Side-chain replacements in a minibinder against a Microlunatus polyketide cyclase / dehydrase and lipid transport protein

The starting design is a small helical binder lying across the target's strands and neighbouring loops. The target is a polyketide cyclase / dehydrase and lipid transport protein from Microlunatus, possibly just one domain of it. All structures and binding effects here come from a prediction model, not from laboratory measurements.

Target: MLLVTASVRADATAAAAWRAVIDWPGQARWIPLTMVRVRTGHATGLGVRVEAFSGLRVGPLRFGLLDRFVVAGWREPDADGGPGEVEVLHLGPGFTGVGTIQVLSVPGGSIIAVTESFLPPGGAVVAPLVRPLLPLLRAGLSFSLRRLARLLSRELA

Starting design: MLRNFSQFSLELFEVLIEIAEEELEEYESDPDAKSPPGKGVIVSLKELIEILKEYYDRKKAAA

In silico complex, binder last:
Amino acid sequence: MLLVTASVRADATAAAAWRAVIDWPGQARWIPLTMVRVRTGHATGLGVRVEAFSGLRVGPLRFGLLDRFVVAGWREPDADGGPGEVEVLHLGPGFTGVGTIQVLSVPGGSIIAVTESFLPPGGAVVAPLVRPLLPLLRAGLSFSLRRLARLLSRELA
Amino acid sequence: MLRNFSQFSLELFEVLIEIAEEELEEYESDPDAKSPPGKGVIVSLKELIEILKEYYDRKKAAA
Repeated sequence: MLLVTASVRADATAAAAWRAVIDWPGQARWIPLTMVRVRTGHATGLGVRVEAFSGLRVGPLRFGLLDRFVVAGWREPDADGGPGEVEVLHLGPGFTGVGTIQVLSVPGGSIIAVTESFLPPGGAVVAPLVRPLLPLLRAGLSFSLRRLARLLSRELA
Repeated sequence: MLRNFSQFSLELFEVLIEIAEEELEEYESDPDAKSPPGKGVIVSLKELIEILKEYYDRKKAAA
């Protein structure tokens, strides 16, 4: 499997960062070119199913990545600063794998960390073709996390 | 303090495998499963299931 990790420090508390992370439709505010909808009747906890599309619409054509995922692990941050954690299973069609988002309390704020372990369409045979792009994918993930940190800072002010 | 597969509980692996297998059945029954893009998704999902089962089996044997 291919592995991508990134993190960012935010001035917001772990609780505030957690609320932003689990606001699935709100991901559109910090992930570029992305639309997100919740497919289930509930939006928090285990079994939440989410559909995200990231990409461009050019006339009748759509170029992007469709990501359907389900929440398979859920731990809310403790009032005493214990970490929050959500695990998701990516079901495709854009890619398949397991993602983890952690929110950790630190002095003066929080750290938001993302780990993605995934396969492209075609699986392990195709993965070597994608591996040279991992630095670009990490940079894109880091950019999105920095946007999230800025959004959280603006909400504090 | 990033999480990896070796830290997942047996119960988490069981949930992930079950959900992935249900989704695989849906993909395989879709008429688009025969298309090149659909076949690629099915391959990647099958391989994910195999990886999850390998980690589950190793963790179960160590318990």

The binder's short first helix sits near target Val98 and Glu87, its second runs over Ala72, Leu89 and Leu91, and its third meets Thr96 and the loop around Gly122. Each round makes one replacement in the template, meaning the best design so far, and is compared with it.

Round 1 is Ser44Phe, in the third helix, where the serine hydrogen-bonds to target Thr96. This is predicted to be very harmful, and the model cannot place the binder reliably. A large ring without a hydroxyl probably does not fit this close polar contact.

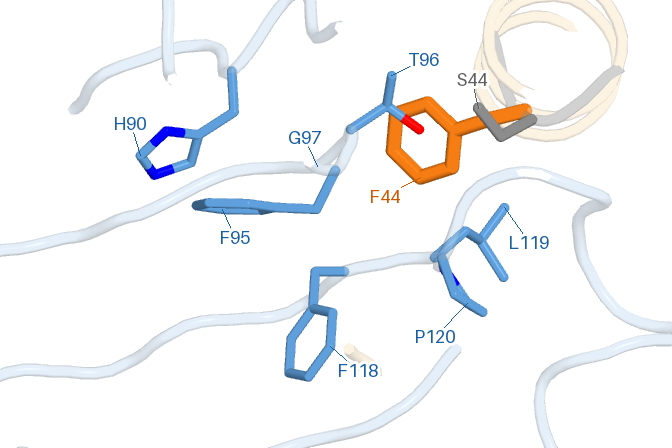
Ser44Phe overlaid on the earlier pose near target Thr96 and Leu119, with the old side chain gray, the new one orange and target residues blue. These views use one predicted model apiece and draw its polar contacts as dashes; a bond that most other predictions lack is treated as absent in the text.

Round 2 tries Leu48Ile, at a third-helix leucine resting against target Met1, Thr96 and Gly97. Predicted binding is greatly reduced. The isoleucine keeps Thr96 but trades the others for Leu89. Since both side chains are hydrophobic and equal in size, shape probably matters: isoleucine branches closer to the backbone.

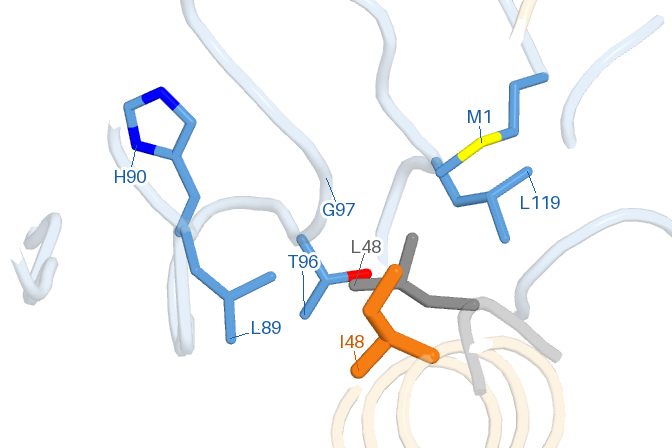
Leu48Ile with target Met1, Leu89, Thr96 and Gly97.

Phe5Lys, in round 3, replaces a first-helix ring that touches target Met1, Val98 and Ser117. The change is predicted to be strongly harmful. The lysine forms a salt bridge with target Glu87 and the binder shifts. The new charge pair apparently cannot make up for the lost hydrophobic contact.

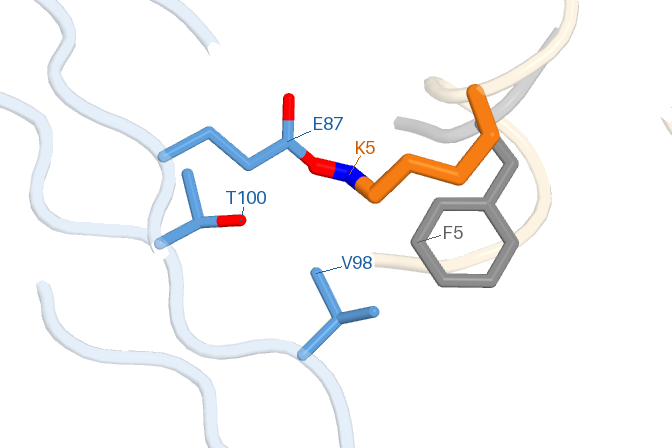
Phe5Lys with target Glu87, Val98 and Thr100, the old binder overlaid on the new pose.

Round 4 makes Leu12Ala in the second helix, where the leucine covers target Ala72. Predicted binding is sharply reduced. Alanine makes no lasting contact, and binder Phe5 loses target Met1. A methyl group seems too short to reach the strand.

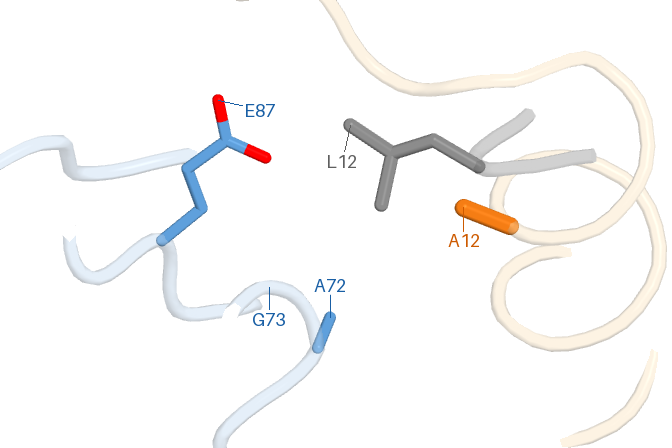
Leu12Ala with target Ala72, Gly73 and Glu87.

In round 5, Tyr27Trp replaces a second-helix tyrosine that touches target Leu91 and hydrogen-bonds to its backbone. This is predicted to be helpful, and the variant becomes the template. The tryptophan only grazes target Arg68 and Leu91, the hydrogen bond is gone, and binder Glu23 loses its salt bridge to target Arg49. The contacts do not explain the gain.

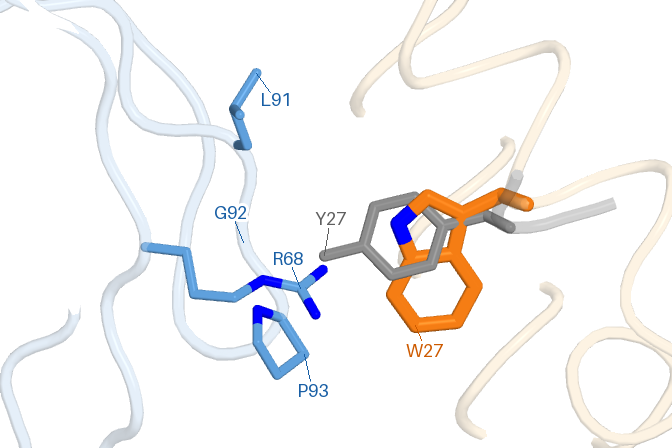
Tyr27Trp with target Arg68, Leu91 and Pro93.

Round 6 is Val15Thr, at a second-helix valine that touches target Ala72 in this template. Predicted binding is improved, so the threonine is carried forward alongside Trp27. It keeps the Ala72 contact, and binder Arg3 settles against target Glu85. Threonine is shaped like valine with a hydroxyl in place of one methyl, which may suit a partly exposed spot, though it shows no new hydrogen bond to the target.

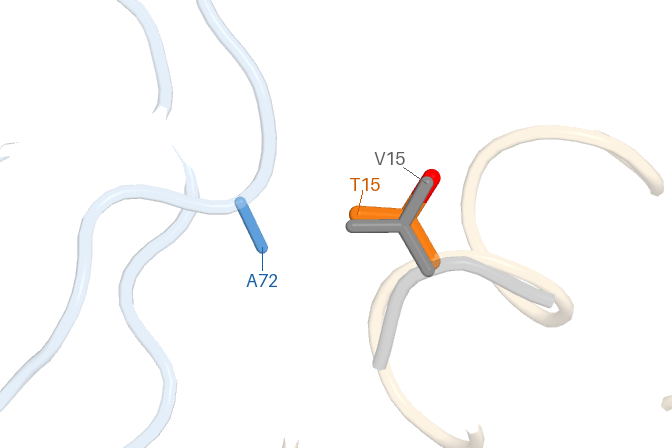
Val15Thr with target Ala72.

Round 7 tries Leu12Gly, with the leucine now touching both target Ala72 and Glu87. The replacement is predicted to be harmful. Glycine holds neither contact, and binder Arg3 loses its salt bridge to target Glu85. As with alanine, lost reach is the likely cause. The drop is smaller than alanine's, but the templates differ, so the two cannot be ranked directly.

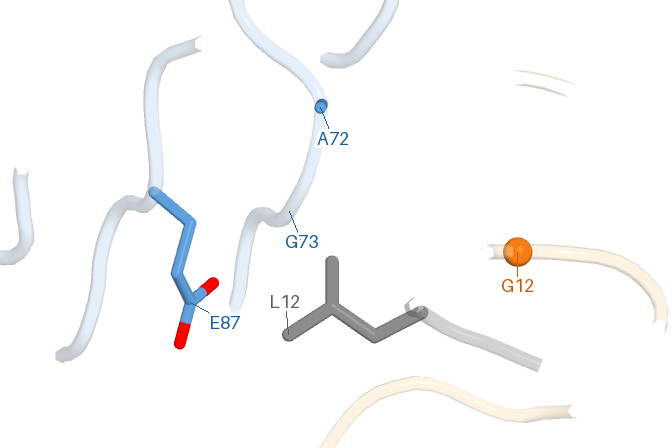
Leu12Gly with target Ala72, Gly73 and Glu87.

Glu23Leu follows in round 8. This second-helix glutamate currently forms a salt bridge with target Arg68 and lies against Leu91. Predicted binding is heavily reduced, and no trustworthy pose emerges. Leucine cannot pair with the nearby target Arg49 or Arg68, which suggests that the negative charge helps position this end of the helix.

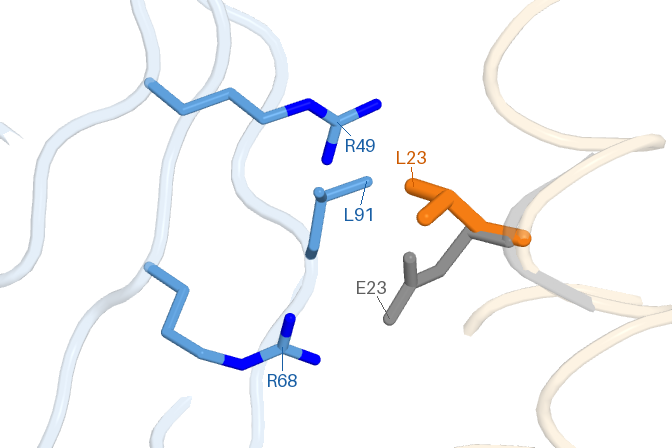
Glu23Leu overlaid on the earlier pose, with target Arg49, Arg68 and Leu91.

Round 9 makes Thr15Ile, at the threonine beside target Ala72. It is predicted to be very harmful. The binder moves, and the isoleucine finds no stable partner on the target. Valine and threonine both keep the Ala72 contact, so the extra carbon may be more than this spot can hold.

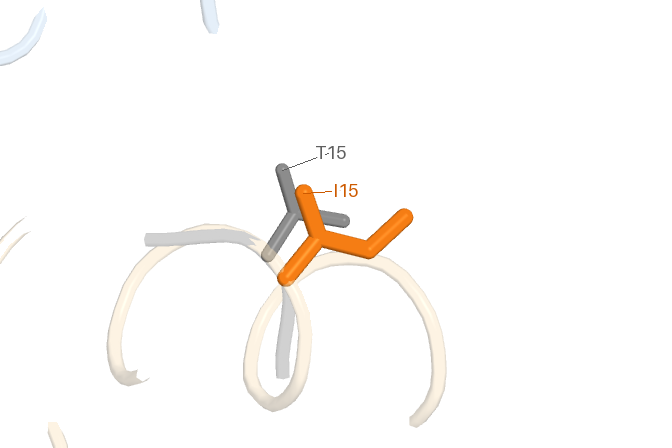
Thr15Ile with the old binder overlaid on the new pose and no target residue near enough to draw.

In round 10, Val41Trp replaces a third-helix valine resting on target Pro93. Predicted binding is greatly reduced. The tryptophan touches target Pro121 as well as Pro93, but the binder shifts and its Arg3 loses the salt bridge to target Glu87. The bulky ring probably pushes the binder out of position.

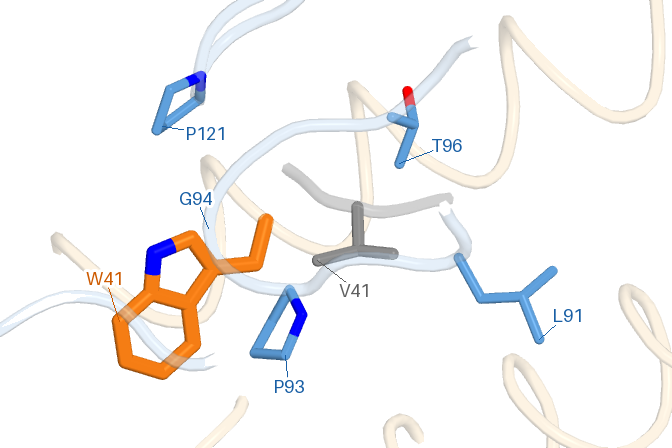
Val41Trp with target Pro93, Thr96 and Pro121.

Round 11 is Leu48Lys, again at the leucine against target Met1, Thr96 and Gly97. This is predicted to be severely harmful, leaving the model unsure where the binder sits. Lysine likely brings a charge into an uncharged patch. Together with the isoleucine result, this points to a need for both leucine's shape and its hydrophobicity.

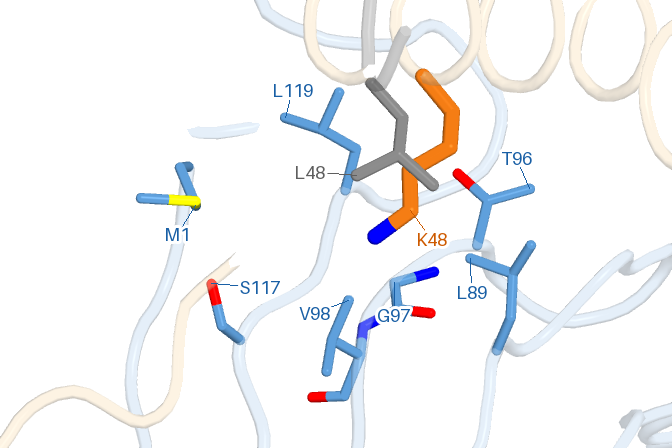
Leu48Lys with target Met1, Thr96, Gly97 and Val98.

Ser44Leu, in round 12, replaces the serine that hydrogen-bonds to target Thr96. Predicted binding is much reduced. The leucine touches target Thr96 and Leu119 but cannot form that bond, while binder Gly40 and Val43 both lose target Gly122. Like phenylalanine, it is probably too bulky to let the helix sit close to the loop.

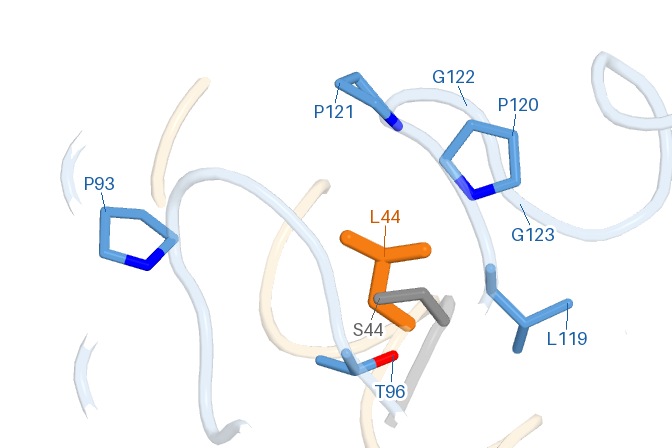
Ser44Leu with target Thr96, Leu119 and Gly122.

Round 13 tries Leu16Met in the second helix, where the leucine touches target Ala72, Leu89 and Val98. The change is predicted to be helpful and joins Trp27 and Thr15 in the template. Methionine keeps Leu89 and Val98 but gives up Ala72. Binder Ile19 gains target Leu91, while binder Leu48 loses target Met1. The flexible, unbranched side chain may let the helix settle more comfortably on this hydrophobic patch.

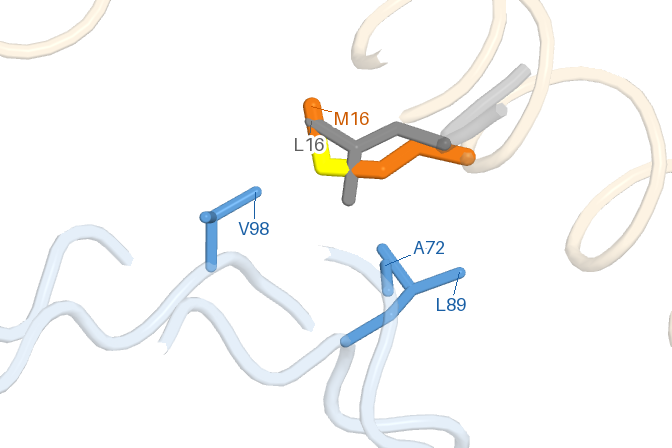
Leu16Met with target Ala72, Leu89 and Val98.

Round 14 makes Phe5Ile, at the ring touching target Met1, Val98 and Ser117. Predicted binding is essentially unchanged, and the template keeps its phenylalanine. Isoleucine retains only Val98, while binder Arg3 picks up target Gln102. Set beside the lysine result, this suggests that hydrophobic contact with Val98 matters more than aromaticity.

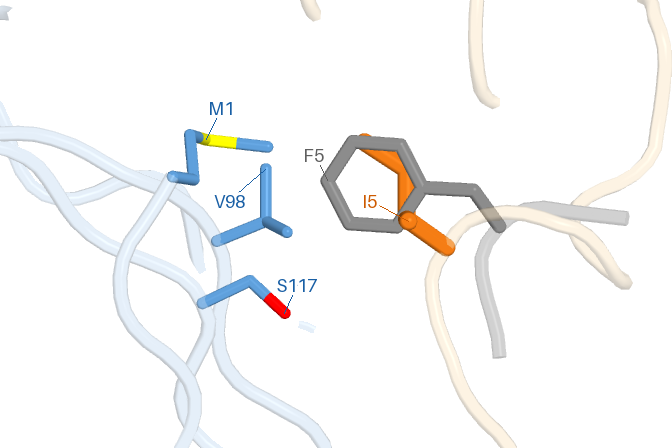
Phe5Ile with target Met1, Val98 and Ser117.

In round 15, Leu52Asp replaces a third-helix leucine that just brushes target Leu89 and Val98. It is predicted to be strongly harmful. The aspartate has no persistent target contact, and so small a loss explains little. The charge may be poorly tolerated near the hydrophobic patch, or the leucine may support the binder's own core.

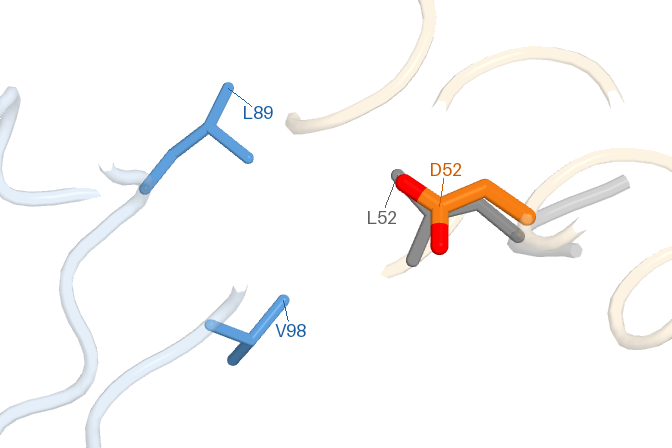
Leu52Asp with target Leu89 and Val98.

Round 16 is Phe8Val, in the loop after the first helix, where the ring lies against target Glu87 and Val98. Predicted binding is reduced. Valine does not stay in touch with the target, and binder Phe5 and Thr15 also lose contacts. The larger ring probably both reaches the surface and steadies its neighbours.

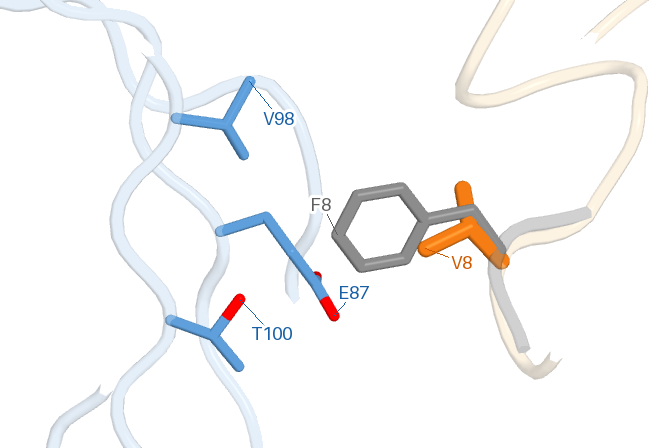
Phe8Val with target Glu87, Val98 and Thr100.

Round 17 tries Ile19Leu in the second helix, where the isoleucine touches target Val70, Leu89 and Leu91. This is predicted to be harmless, with no clear gain, so Ile19 stays. Leucine keeps only Val70, which suggests some freedom in hydrophobic shape here.

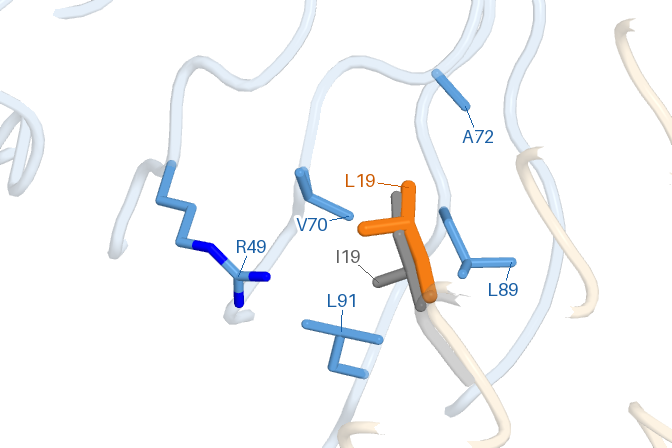
Ile19Leu with target Val70, Leu89 and Leu91.

The best design overall carries Val15Thr, Leu16Met and Tyr27Trp. Its predicted binding is greatly improved over the start, and the model is confident in its interface.

Final design: MLRNFSQFSLELFETMIEIAEEELEEWESDPDAKSPPGKGVIVSLKELIEILKEYYDRKKAAA

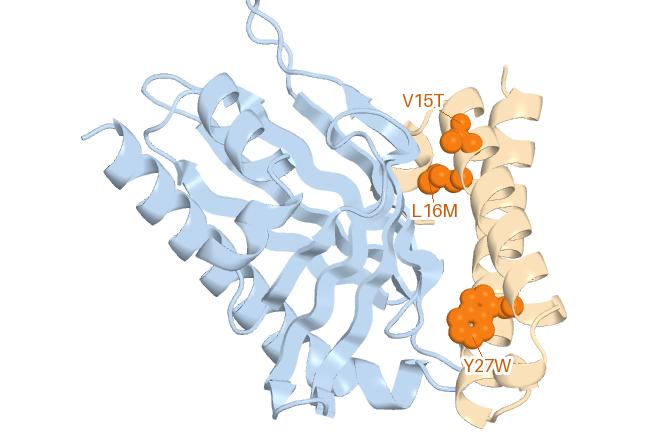
The final complex, with the target pale blue, the binder pale orange and the side chains that differ from the start as orange spheres.

The predictions favor a binder that covers target Ala72, Leu89 and Val98 with well-fitted hydrophobic side chains. On the binder, that means phenylalanine or isoleucine at position 5, a large residue such as phenylalanine at 8, leucine at 12, methionine at 16, and isoleucine or leucine at 19. Position 48 prefers leucine itself, against target Thr96 and Gly97. The favored polar anchors are binder Glu23 beside the target's arginines and Ser44 on target Thr96, where the small serine seems to let binder Gly40 reach the backbone of target Gly122. Threonine is preferred at binder position 15 and tryptophan at 27, for less certain reasons.

In the binder, the predictions argue against added bulk at 15, 41 or 44, shrinking 8 or 12, removing the charge at 23, and introducing charge at 5, 48 or 52. A new contact or salt bridge is no gain in itself if the rest of the binder has to move to make it.